Student: The target is a phage tail assembly protein from Hyphomicrobiales, or possibly one domain of it. The site spans strands, loops and a nearby helical surface. The binder is an antibody Fv with a heavy chain (HC) and a light chain (LC), each numbered sequentially.

Target: MTKTPAPAGEEKPRSIVVPLEFPIEVTIEGEGSPRSYNQLTIRRMKARDSYIAEDEGSKVKAGYRMFAALAGVPLAVIEELDTVDVAAVGEAVATMMGKRLTDLMGEMDKPRAVTGATS

Starting binder: VH: EVQLVESGGGVVQPGGSLRLSCVASGFDFGKSDMNWVRQAPGKGLEWVAFVSKDGTEKYYAESVRGRFTISRDDSKNTVFLQMDSLRPEDTAIYYCAKSSKIKINRRIFTILYHWGQGTLVTVSS VL: QSALTQPASVSGSPGQSITISCTGTTSIFGRHTYPSWYQQHPGKAPKAIIFDALYGYSGISNRFSGSKFGNTASLTISGLQAEDEADYYCAANINGGIFLFGGGTKVTVL

Backbone model:
């Protein structure tokens, strides 16, 4: 079967490719050539992904942990993105969640009440 | 293709000695920090020793300090672990591992990226 | 000096996501320190897992993701598969040369 008809009512991508305006360079010292991430591929969100960052006190960090999980990269890669590229990743993630980017960013701007203040 | 091949393991009595070797290929050995990591049967990983690329810095786990000596011979692409005064608790698979620095833009992470397949040391009567 | 604390075991069914925690002290997990993670199948040498995902050179898929909050690092395996059944170790690099390993977590796929 080379193509499946779209399900009734909707057609959503399996992933979204986000080109980066400011690529992330990854180098292993003494090993081969540097590699650049010129894009990130954002997979579809599954129900269990909603548990990502439940223990995270910062809504911004919680959002970045979600971005990292759906992009399949370490949080450090998301933290090194230019803010233009973070916004583009956020739009892709919001699309995968059925939300507008402004709704997602509003959630990230608010302080979270559930901090990891317990030691 | 990076390869690390350990040798020199075997069975010795307590108080005995062994010298482990790890021959490296596929990378610039002279610019690489090297490590020994061991794993006792059924147990977790334990870092054992480190030698810097220029050979001037050496670090040891407290459990082996004074008994084990790490060294390197860059002309042979080889790192060694001289193990003296061996004890039954030194029984383990000994892995050779290369430290690698990963840069993500300006952030740096140090990991044990390349590992050998290990050599078994058994210390028993 | 403080050890890194991991749960002894974590289990899940195929297709689920699981998370392995790794807790240390502030002296081990400074603001800019990220742990490394190692996968070990029975009878095999350990394999660094987070790095391989970054380069796409390994057989370890992009289903592995790492994060850190405060003194706790986490490794998440999404879409759990039978080949993920292995032991997982976190480690911290101290002073550029010393590695401190966690006690390891056995992952069982039910």
């Amino acid at each position: 079967m080379t193509k499946t008809p779209a399900p009734a009512g909707e057609e959503k991508p399996r992933s979204i490719v986000v080109p980066l305006e400011f690529p992330i360079e990854v180098t292993i010292e003494g090993e081969g050539s540097p590699r650049s991430y010129n894009q990130l591929t954002i997979r579809r969100m599954k129900a269990r992904d909603s548990y990502i960052a439940e223990d995270e006190g910062s809504k911004v960090k919680a959002g970045y942990r979600m971005f990292a999980a759906l992009a399949g990269v370490p949080l450090a890669v998301i933290e090194e993105l230019d803010t233009v590229d973070v916004a583009a990743v956020g739009e892709a993630v919001a699309t995968m969640m059925g939300k507008r980017l402004t709704d997602l960013m509003g959630e990230m701007d608010k302080p979270r009440a559930v901090t990891g203040a317990t030691s | 293709e990076v390869q690390l091949v350990e040798s020199g393991g075997g069975v010795v009595q307590p108080g005995g000695s062994l010298r482990l070797s790890c021959v490296a290929s596929g990378f610039d050995f002279g610019k690489s920090d090297m490590n020994w990591v061991r794993q006792a049967p059924g147990k977790g990983l334990e870092w054992v020793a480190f030698v810097s690329k220029d050979g001037t810095e050496k670090y040891y786990a407290e459990s082996v300090r004074g008994r084990f000596t790490i060294s390197r011979d860059d002309s042979k692409n080889t790192v060694f672990l001289q193990m003296d005064s061996l004890r039954p608790e030194d029984t383990a698979i000994y892995y050779c591992a290369k430290s690698s620095k990963i840069k993500i833009n300006r952030r740096i992470f140090t990991i044990l990226y390349h590992w050998g397949q290990g050599t078994l040391v058994t210390v028993s009567s | 000096q403080s050890a890194l604390t991991q749960p002894a075991s974590v289990s899940g069914s195929p297709g689920q996501s699981i998370t392995i925690s790794c807790t240390g002290t502030t002296s081990i997990f400074g603001r800019h320190t990220y742990p490394s993670w190692y996968q070990q199948h029975p009878g095999k040498a350990p394999k660094a897992i987070i790095f391989d995902a970054l380069y796409g050179y390994s057989g370890i898929s992009n289903r592995f993701s790492g994060s850190k909050f405060g003194n706790t690092a986490s490794l998440t395996i999404s879409g759990l598969q039978a080949e993920d059944e292995a032991d997982y170790y976190c480690a911290a690099n101290i002073n550029g040369g010393i590695f401190l390993f966690g006690g390891g977590t056995k992952v069982t796929v039910l």

How do they fit together?

Tutor: The complexes are models, so every structure and binding outcome here is computed, not measured. The third HC loop pairs backbone to backbone with the target from Glu25 to Glu29 and reaches its acidic helix at Glu79 and Glu80. The second LC loop rests against target Val26, Ile28 and Tyr37.

Student: The first step swaps HC phenylalanine 27 to tryptophan and LC tyrosine 55 to valine. Is that an improvement?

Tutor: No, it's predicted to be on par, so the start remains the running best. Neither HC side chain holds a contact. LC Tyr55 lies against target Val26, Ile28 and Arg35, while the smaller valine keeps only Ile28. LC Phe69 leaves target Glu56, but LC Phe51 gains Pro74, which may compensate.

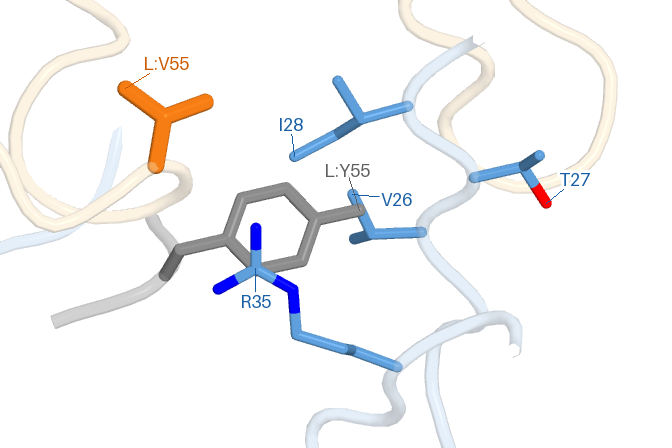
LC tyrosine 55 to valine near target Val26, Ile28 and Arg35, with the old side chain gray, the new one orange and the target's residues blue. Only one of the repeated predictions is pictured each time, with dashes for its possible hydrogen bonds; the text counts only contacts that most of the models share.

Student: How does HC lysine 103 to arginine alter the interaction?

Tutor: The modelled interaction is essentially unaltered, and the swap is dropped. Both residues hydrogen bond to target Thr27 backbone to backbone, which probably explains why this side-chain change matters little. LC Tyr55 loses Val26 at no evident cost.

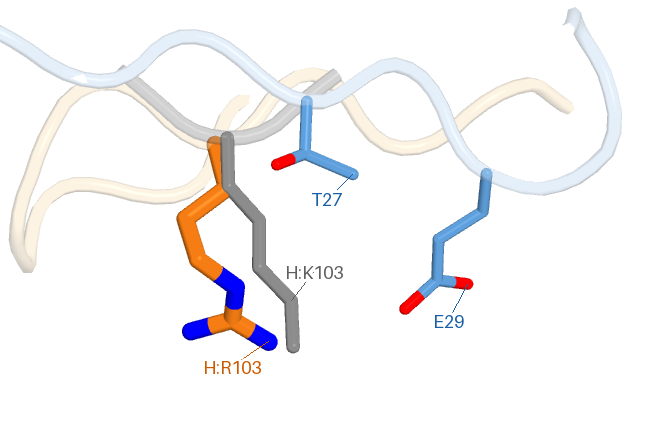
HC lysine 103 to arginine near target Thr27 and Glu29.

Student: Would HC lysine 101 to isoleucine, HC isoleucine 104 to histidine and LC tyrosine 55 to asparagine disrupt binding?

Tutor: Yes, predicted binding is severely disrupted, so we keep the start. There, HC Lys101 pairs with target Glu29, and HC Ile104 nestles against Val26, Val77 and Glu80. The variant has no reliable placement. Polar side chains at HC 104 and LC 55 may suit the greasy surface poorly, but no swap can be singled out.

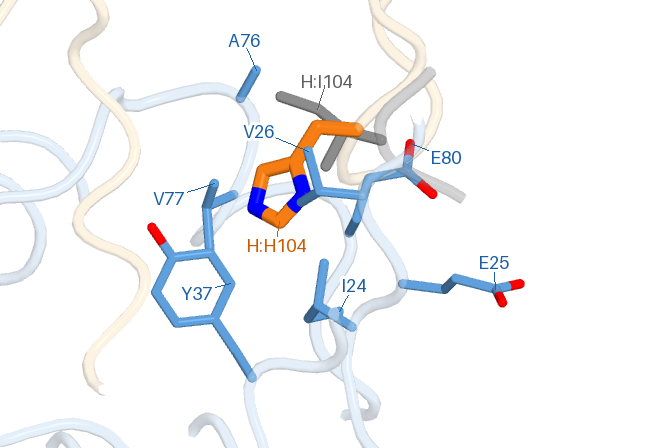
HC isoleucine 104 to histidine, laid onto the earlier design's pose, near target Val26, Val77 and Glu80.

Student: Do HC asparagine 105 to histidine, HC arginine 107 to tyrosine and LC tyrosine 55 to phenylalanine make a better binder?

Tutor: No, a poorer one is predicted, and it is set aside. HC Asn105 touches target Ile24 and bonds to Glu25's backbone, while HC Arg107 forms salt bridges with Glu79 and Glu80. Rings may fit badly here, though the variant's position is too uncertain to tell.

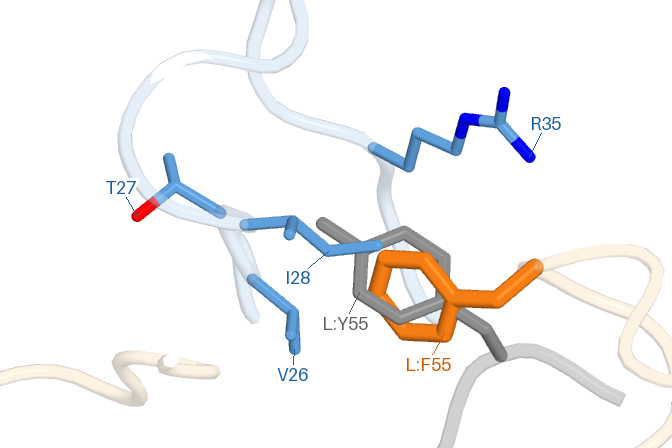
LC tyrosine 55 to phenylalanine near target Val26, Ile28 and Arg35.

Student: Rank HC lysine 103 to methionine, HC arginine 107 to isoleucine and LC tyrosine 55 to glutamate against the running best.

Tutor: The running best is expected to bind more strongly, and stays. The variant's docking is doubtful. Isoleucine cannot hydrogen bond to the glutamates that HC Arg107 engages, and these swaps together make the binder more negative, plausibly unwelcome at an acidic site.

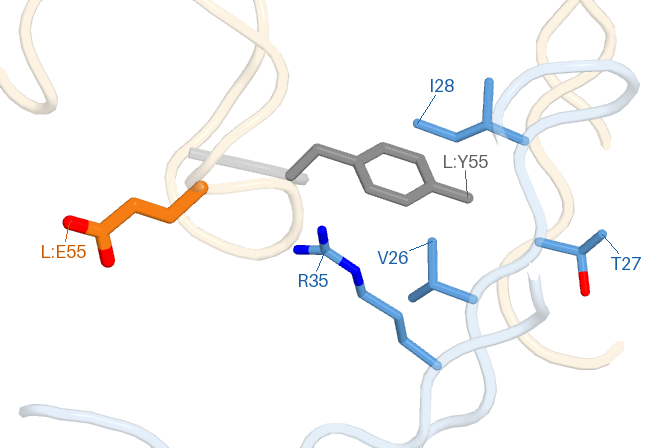
LC tyrosine 55 to glutamate near target Val26, Ile28 and Arg35.

Student: What do HC asparagine 105 to serine, HC arginine 107 to asparagine and LC tyrosine 34 to leucine do?

Tutor: They loosen the predicted interaction and are discarded. LC Tyr34 touches target Ala76 and hydrogen bonds to Glu79. Leucine lacks its hydroxyl, and asparagine at HC 107 may be too short to reach the glutamates. Without a trustworthy pose, that remains inference.

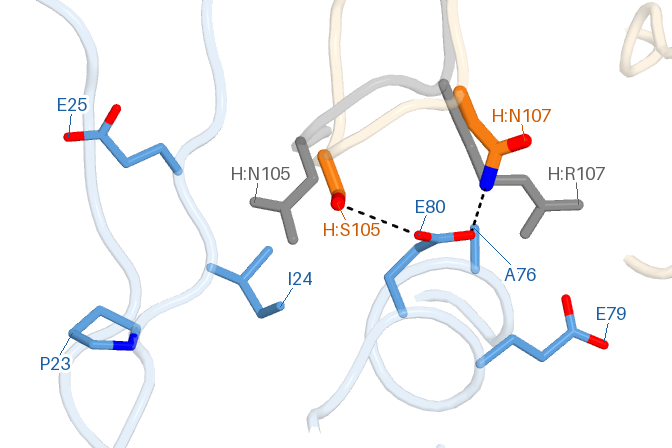
HC asparagine 105 to serine and arginine 107 to asparagine near target Glu25, Glu79 and Glu80.

Student: Are HC isoleucine 104 to phenylalanine and HC arginine 106 to tyrosine an improvement?

Tutor: No, the prediction is a step backward, so the start stands. HC Arg106 only grazes target Glu80, while HC Ile104 sits between strand and helix. A ring might crowd that space, but the model cannot place this variant with confidence.

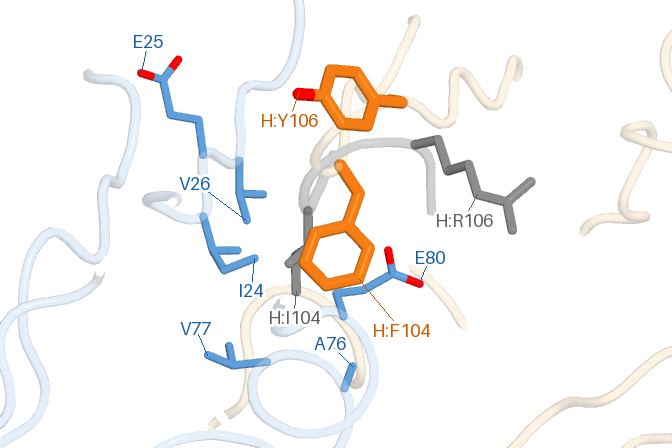
HC isoleucine 104 to phenylalanine and arginine 106 to tyrosine near target Val26, Val77 and Glu80.

Student: How do HC serine 100 to threonine, asparagine 105 to glycine and arginine 106 to serine alter the interaction?

Tutor: The predicted interaction is enhanced, making this the running best. HC Ser106 hydrogen bonds to target Glu80 through both backbone and side chain. HC Gly105 gives up Ile24 but keeps the backbone pairing with Glu25, and HC Thr100, like the serine, only brushes the target. HC Lys101 adds a bond to Glu29, though HC Lys98 and His114 release Glu31. Smaller residues may let the loop settle against the helix, but the swaps share the credit.

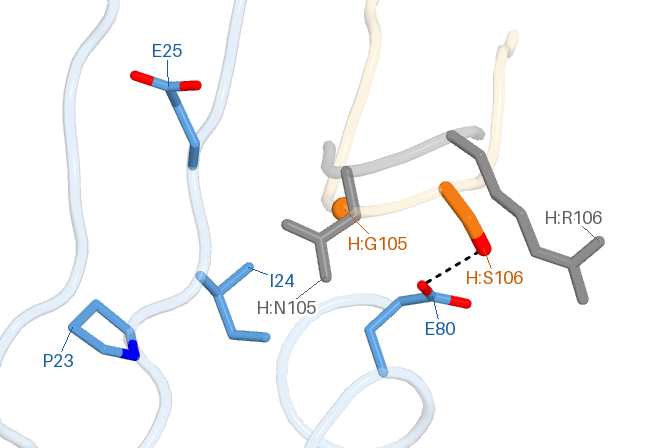
HC asparagine 105 to glycine and arginine 106 to serine near target Ile24, Glu25 and Glu80.

Student: Would LC glycine 56 to glutamine disrupt binding?

Tutor: No, predicted binding looks undisturbed, and we keep glycine. Neither residue has a lasting target contact. LC Tyr34 loses its bond to Glu79 without apparent penalty.

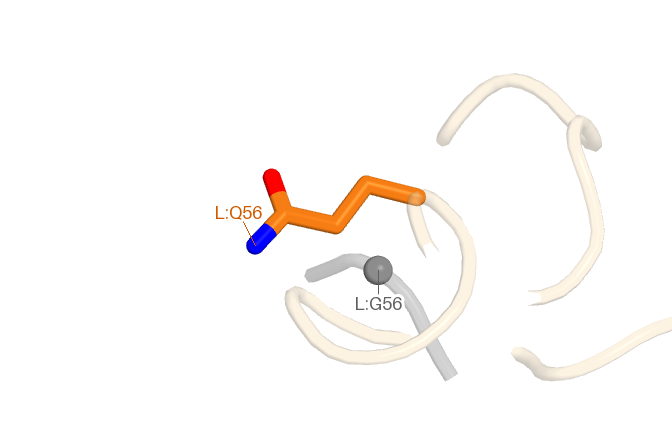
LC glycine 56 to glutamine, with no target residue close enough to draw.

Student: Do HC arginine 107 to glutamine and LC arginine 31 to asparagine give a better binder?

Tutor: Yes, it's the better binder in the predictions and becomes the running best. HC Gln107 replaces the salt bridges to target Glu79 and Glu80 with hydrogen bonds and also lies against Ala76. So a positive charge seems unnecessary here if a polar group can reach the acids. LC 31 holds no contact either way, yet an indirect contribution remains possible.

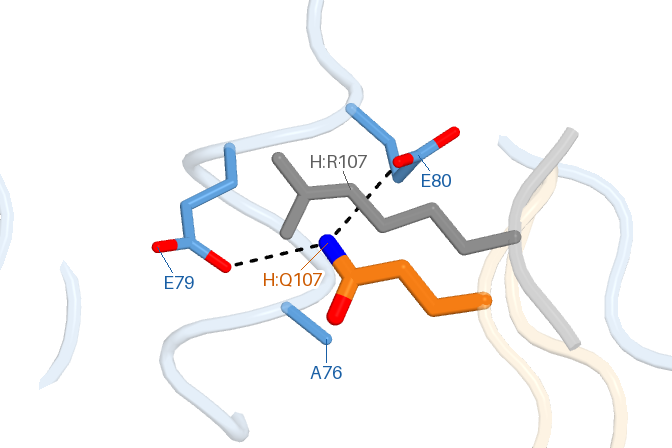
HC arginine 107 to glutamine near target Ala76, Glu79 and Glu80.

Student: Rank HC lysine 101 to histidine, HC glycine 105 to asparagine and LC tyrosine 34 to isoleucine against the running best.

Tutor: The running best is predicted to bind far more strongly, and stays. HC His101 preserves the contacts with target Glu29, and HC Asn105 adds contacts with Ile24 and Glu80. LC Ile34 skims Ala76, where the tyrosine has no stable contact in the running best. HC Ile104 loses Ala76, but these changes hardly explain so large a drop.

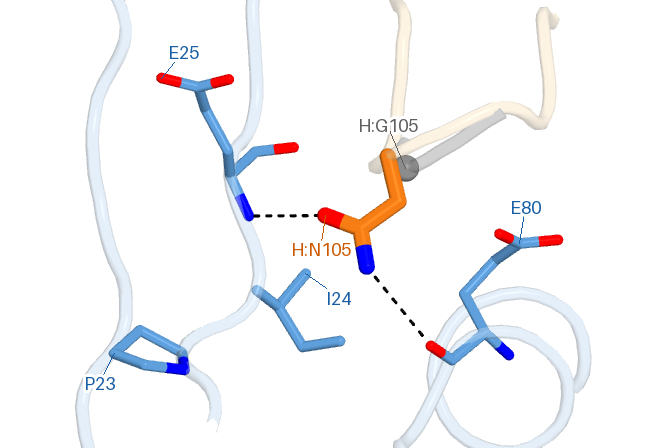
HC glycine 105 to asparagine near target Ile24, Glu25 and Glu80.

Student: What does HC phenylalanine 109 to leucine do?

Tutor: It loosens the modelled interaction, so phenylalanine stays. The ring rests on target Ala76, and leucine loses that contact. This lone swap suggests that covering the small alanine takes a large hydrophobic side chain.

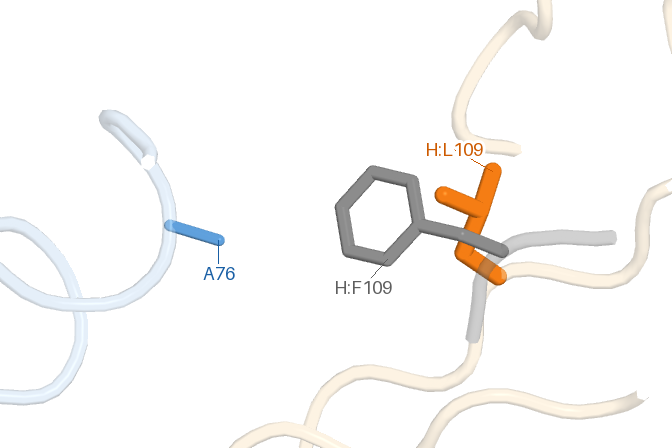
HC phenylalanine 109 to leucine near target Ala76.

Student: Are HC threonine 100 to serine, HC glutamine 107 to proline and LC phenylalanine 51 to tyrosine an improvement?

Tutor: No, they're a predicted step backward and are dropped. Proline, unable to donate hydrogen bonds, merely touches target Glu80, and HC Ser106 loses its side-chain bond there. HC Ser100 gives up threonine's packing on Glu29, and LC Tyr51 loses Pro74. New salt bridges from HC Lys53 to Glu29 and HC Lys98 to Glu31 apparently cannot compensate.

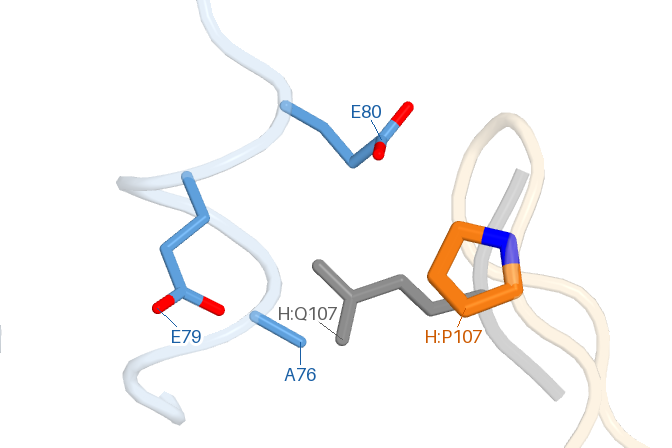
HC glutamine 107 to proline near target Ala76, Glu79 and Glu80.

Student: How does HC isoleucine 102 to tyrosine alter the interaction?

Tutor: The predicted interaction is enhanced, and the swap is kept. Isoleucine touches target Ile28, while tyrosine spans both Val26 and Ile28. LC Ile50 also gains Ile28, and LC Asp52 gains Pro74. The broad ring probably covers the strand's hydrophobic face more fully.

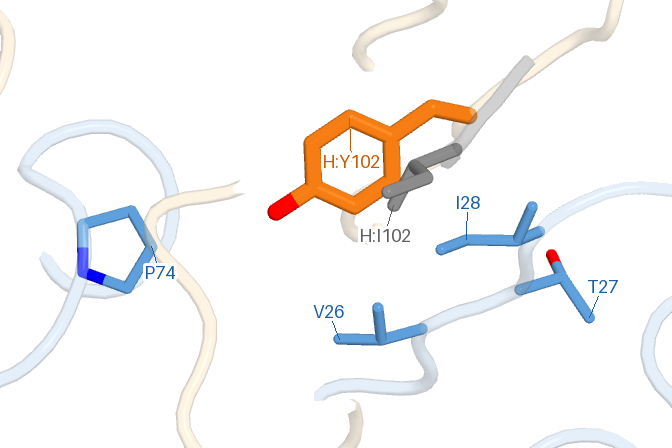
HC isoleucine 102 to tyrosine near target Val26, Ile28 and Pro74.

Student: Which design is best overall?

Tutor: This one, with a confidently modelled interface and far better predicted binding than the start. It carries the swaps to HC Thr100, Tyr102, Gly105, Ser106 and Gln107, plus LC Asn31.

Final binder: VH: EVQLVESGGGVVQPGGSLRLSCVASGFDFGKSDMNWVRQAPGKGLEWVAFVSKDGTEKYYAESVRGRFTISRDDSKNTVFLQMDSLRPEDTAIYYCAKSTKYKIGSQIFTILYHWGQGTLVTVSS VL: QSALTQPASVSGSPGQSITISCTGTTSIFGNHTYPSWYQQHPGKAPKAIIFDALYGYSGISNRFSGSKFGNTASLTISGLQAEDEADYYCAANINGGIFLFGGGTKVTVL

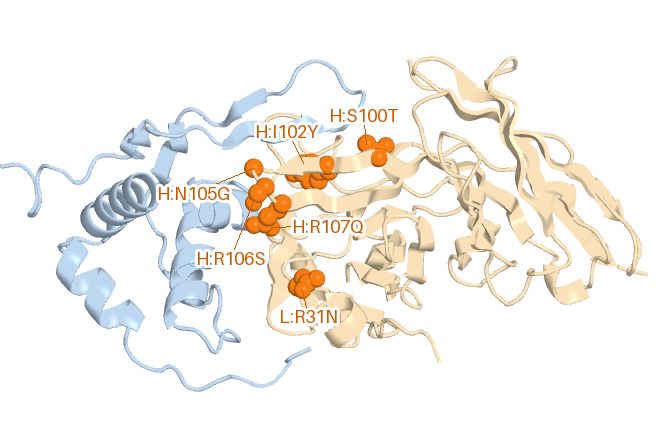
The final complex, with the target pale blue, the binder pale orange and side chains that differ from the start as orange spheres.

Student: So what does this target want?

Tutor: The predictions favor a loop whose backbone, at HC 101, 103 and 105, pairs with target Glu29, Thr27 and Glu25. They favor hydrophobic cover: HC Tyr102 over Val26 and Ile28, HC Ile104 between strand and helix, and HC Phe109 on Ala76. LC Leu54 and Tyr55 extend that cover toward Arg35, although valine seems tolerated at LC 55. At Glu79 and Glu80, they favor neutral hydrogen bond donors, HC Ser106 and Gln107, next to a small Gly105.

They disfavor leucine at HC 109. Less certainly, since those swaps come in groups, they disfavor rings at HC 104 and short, nonpolar or aromatic residues at HC 107. Extra contacts or salt bridges alone do not guarantee stronger predicted binding.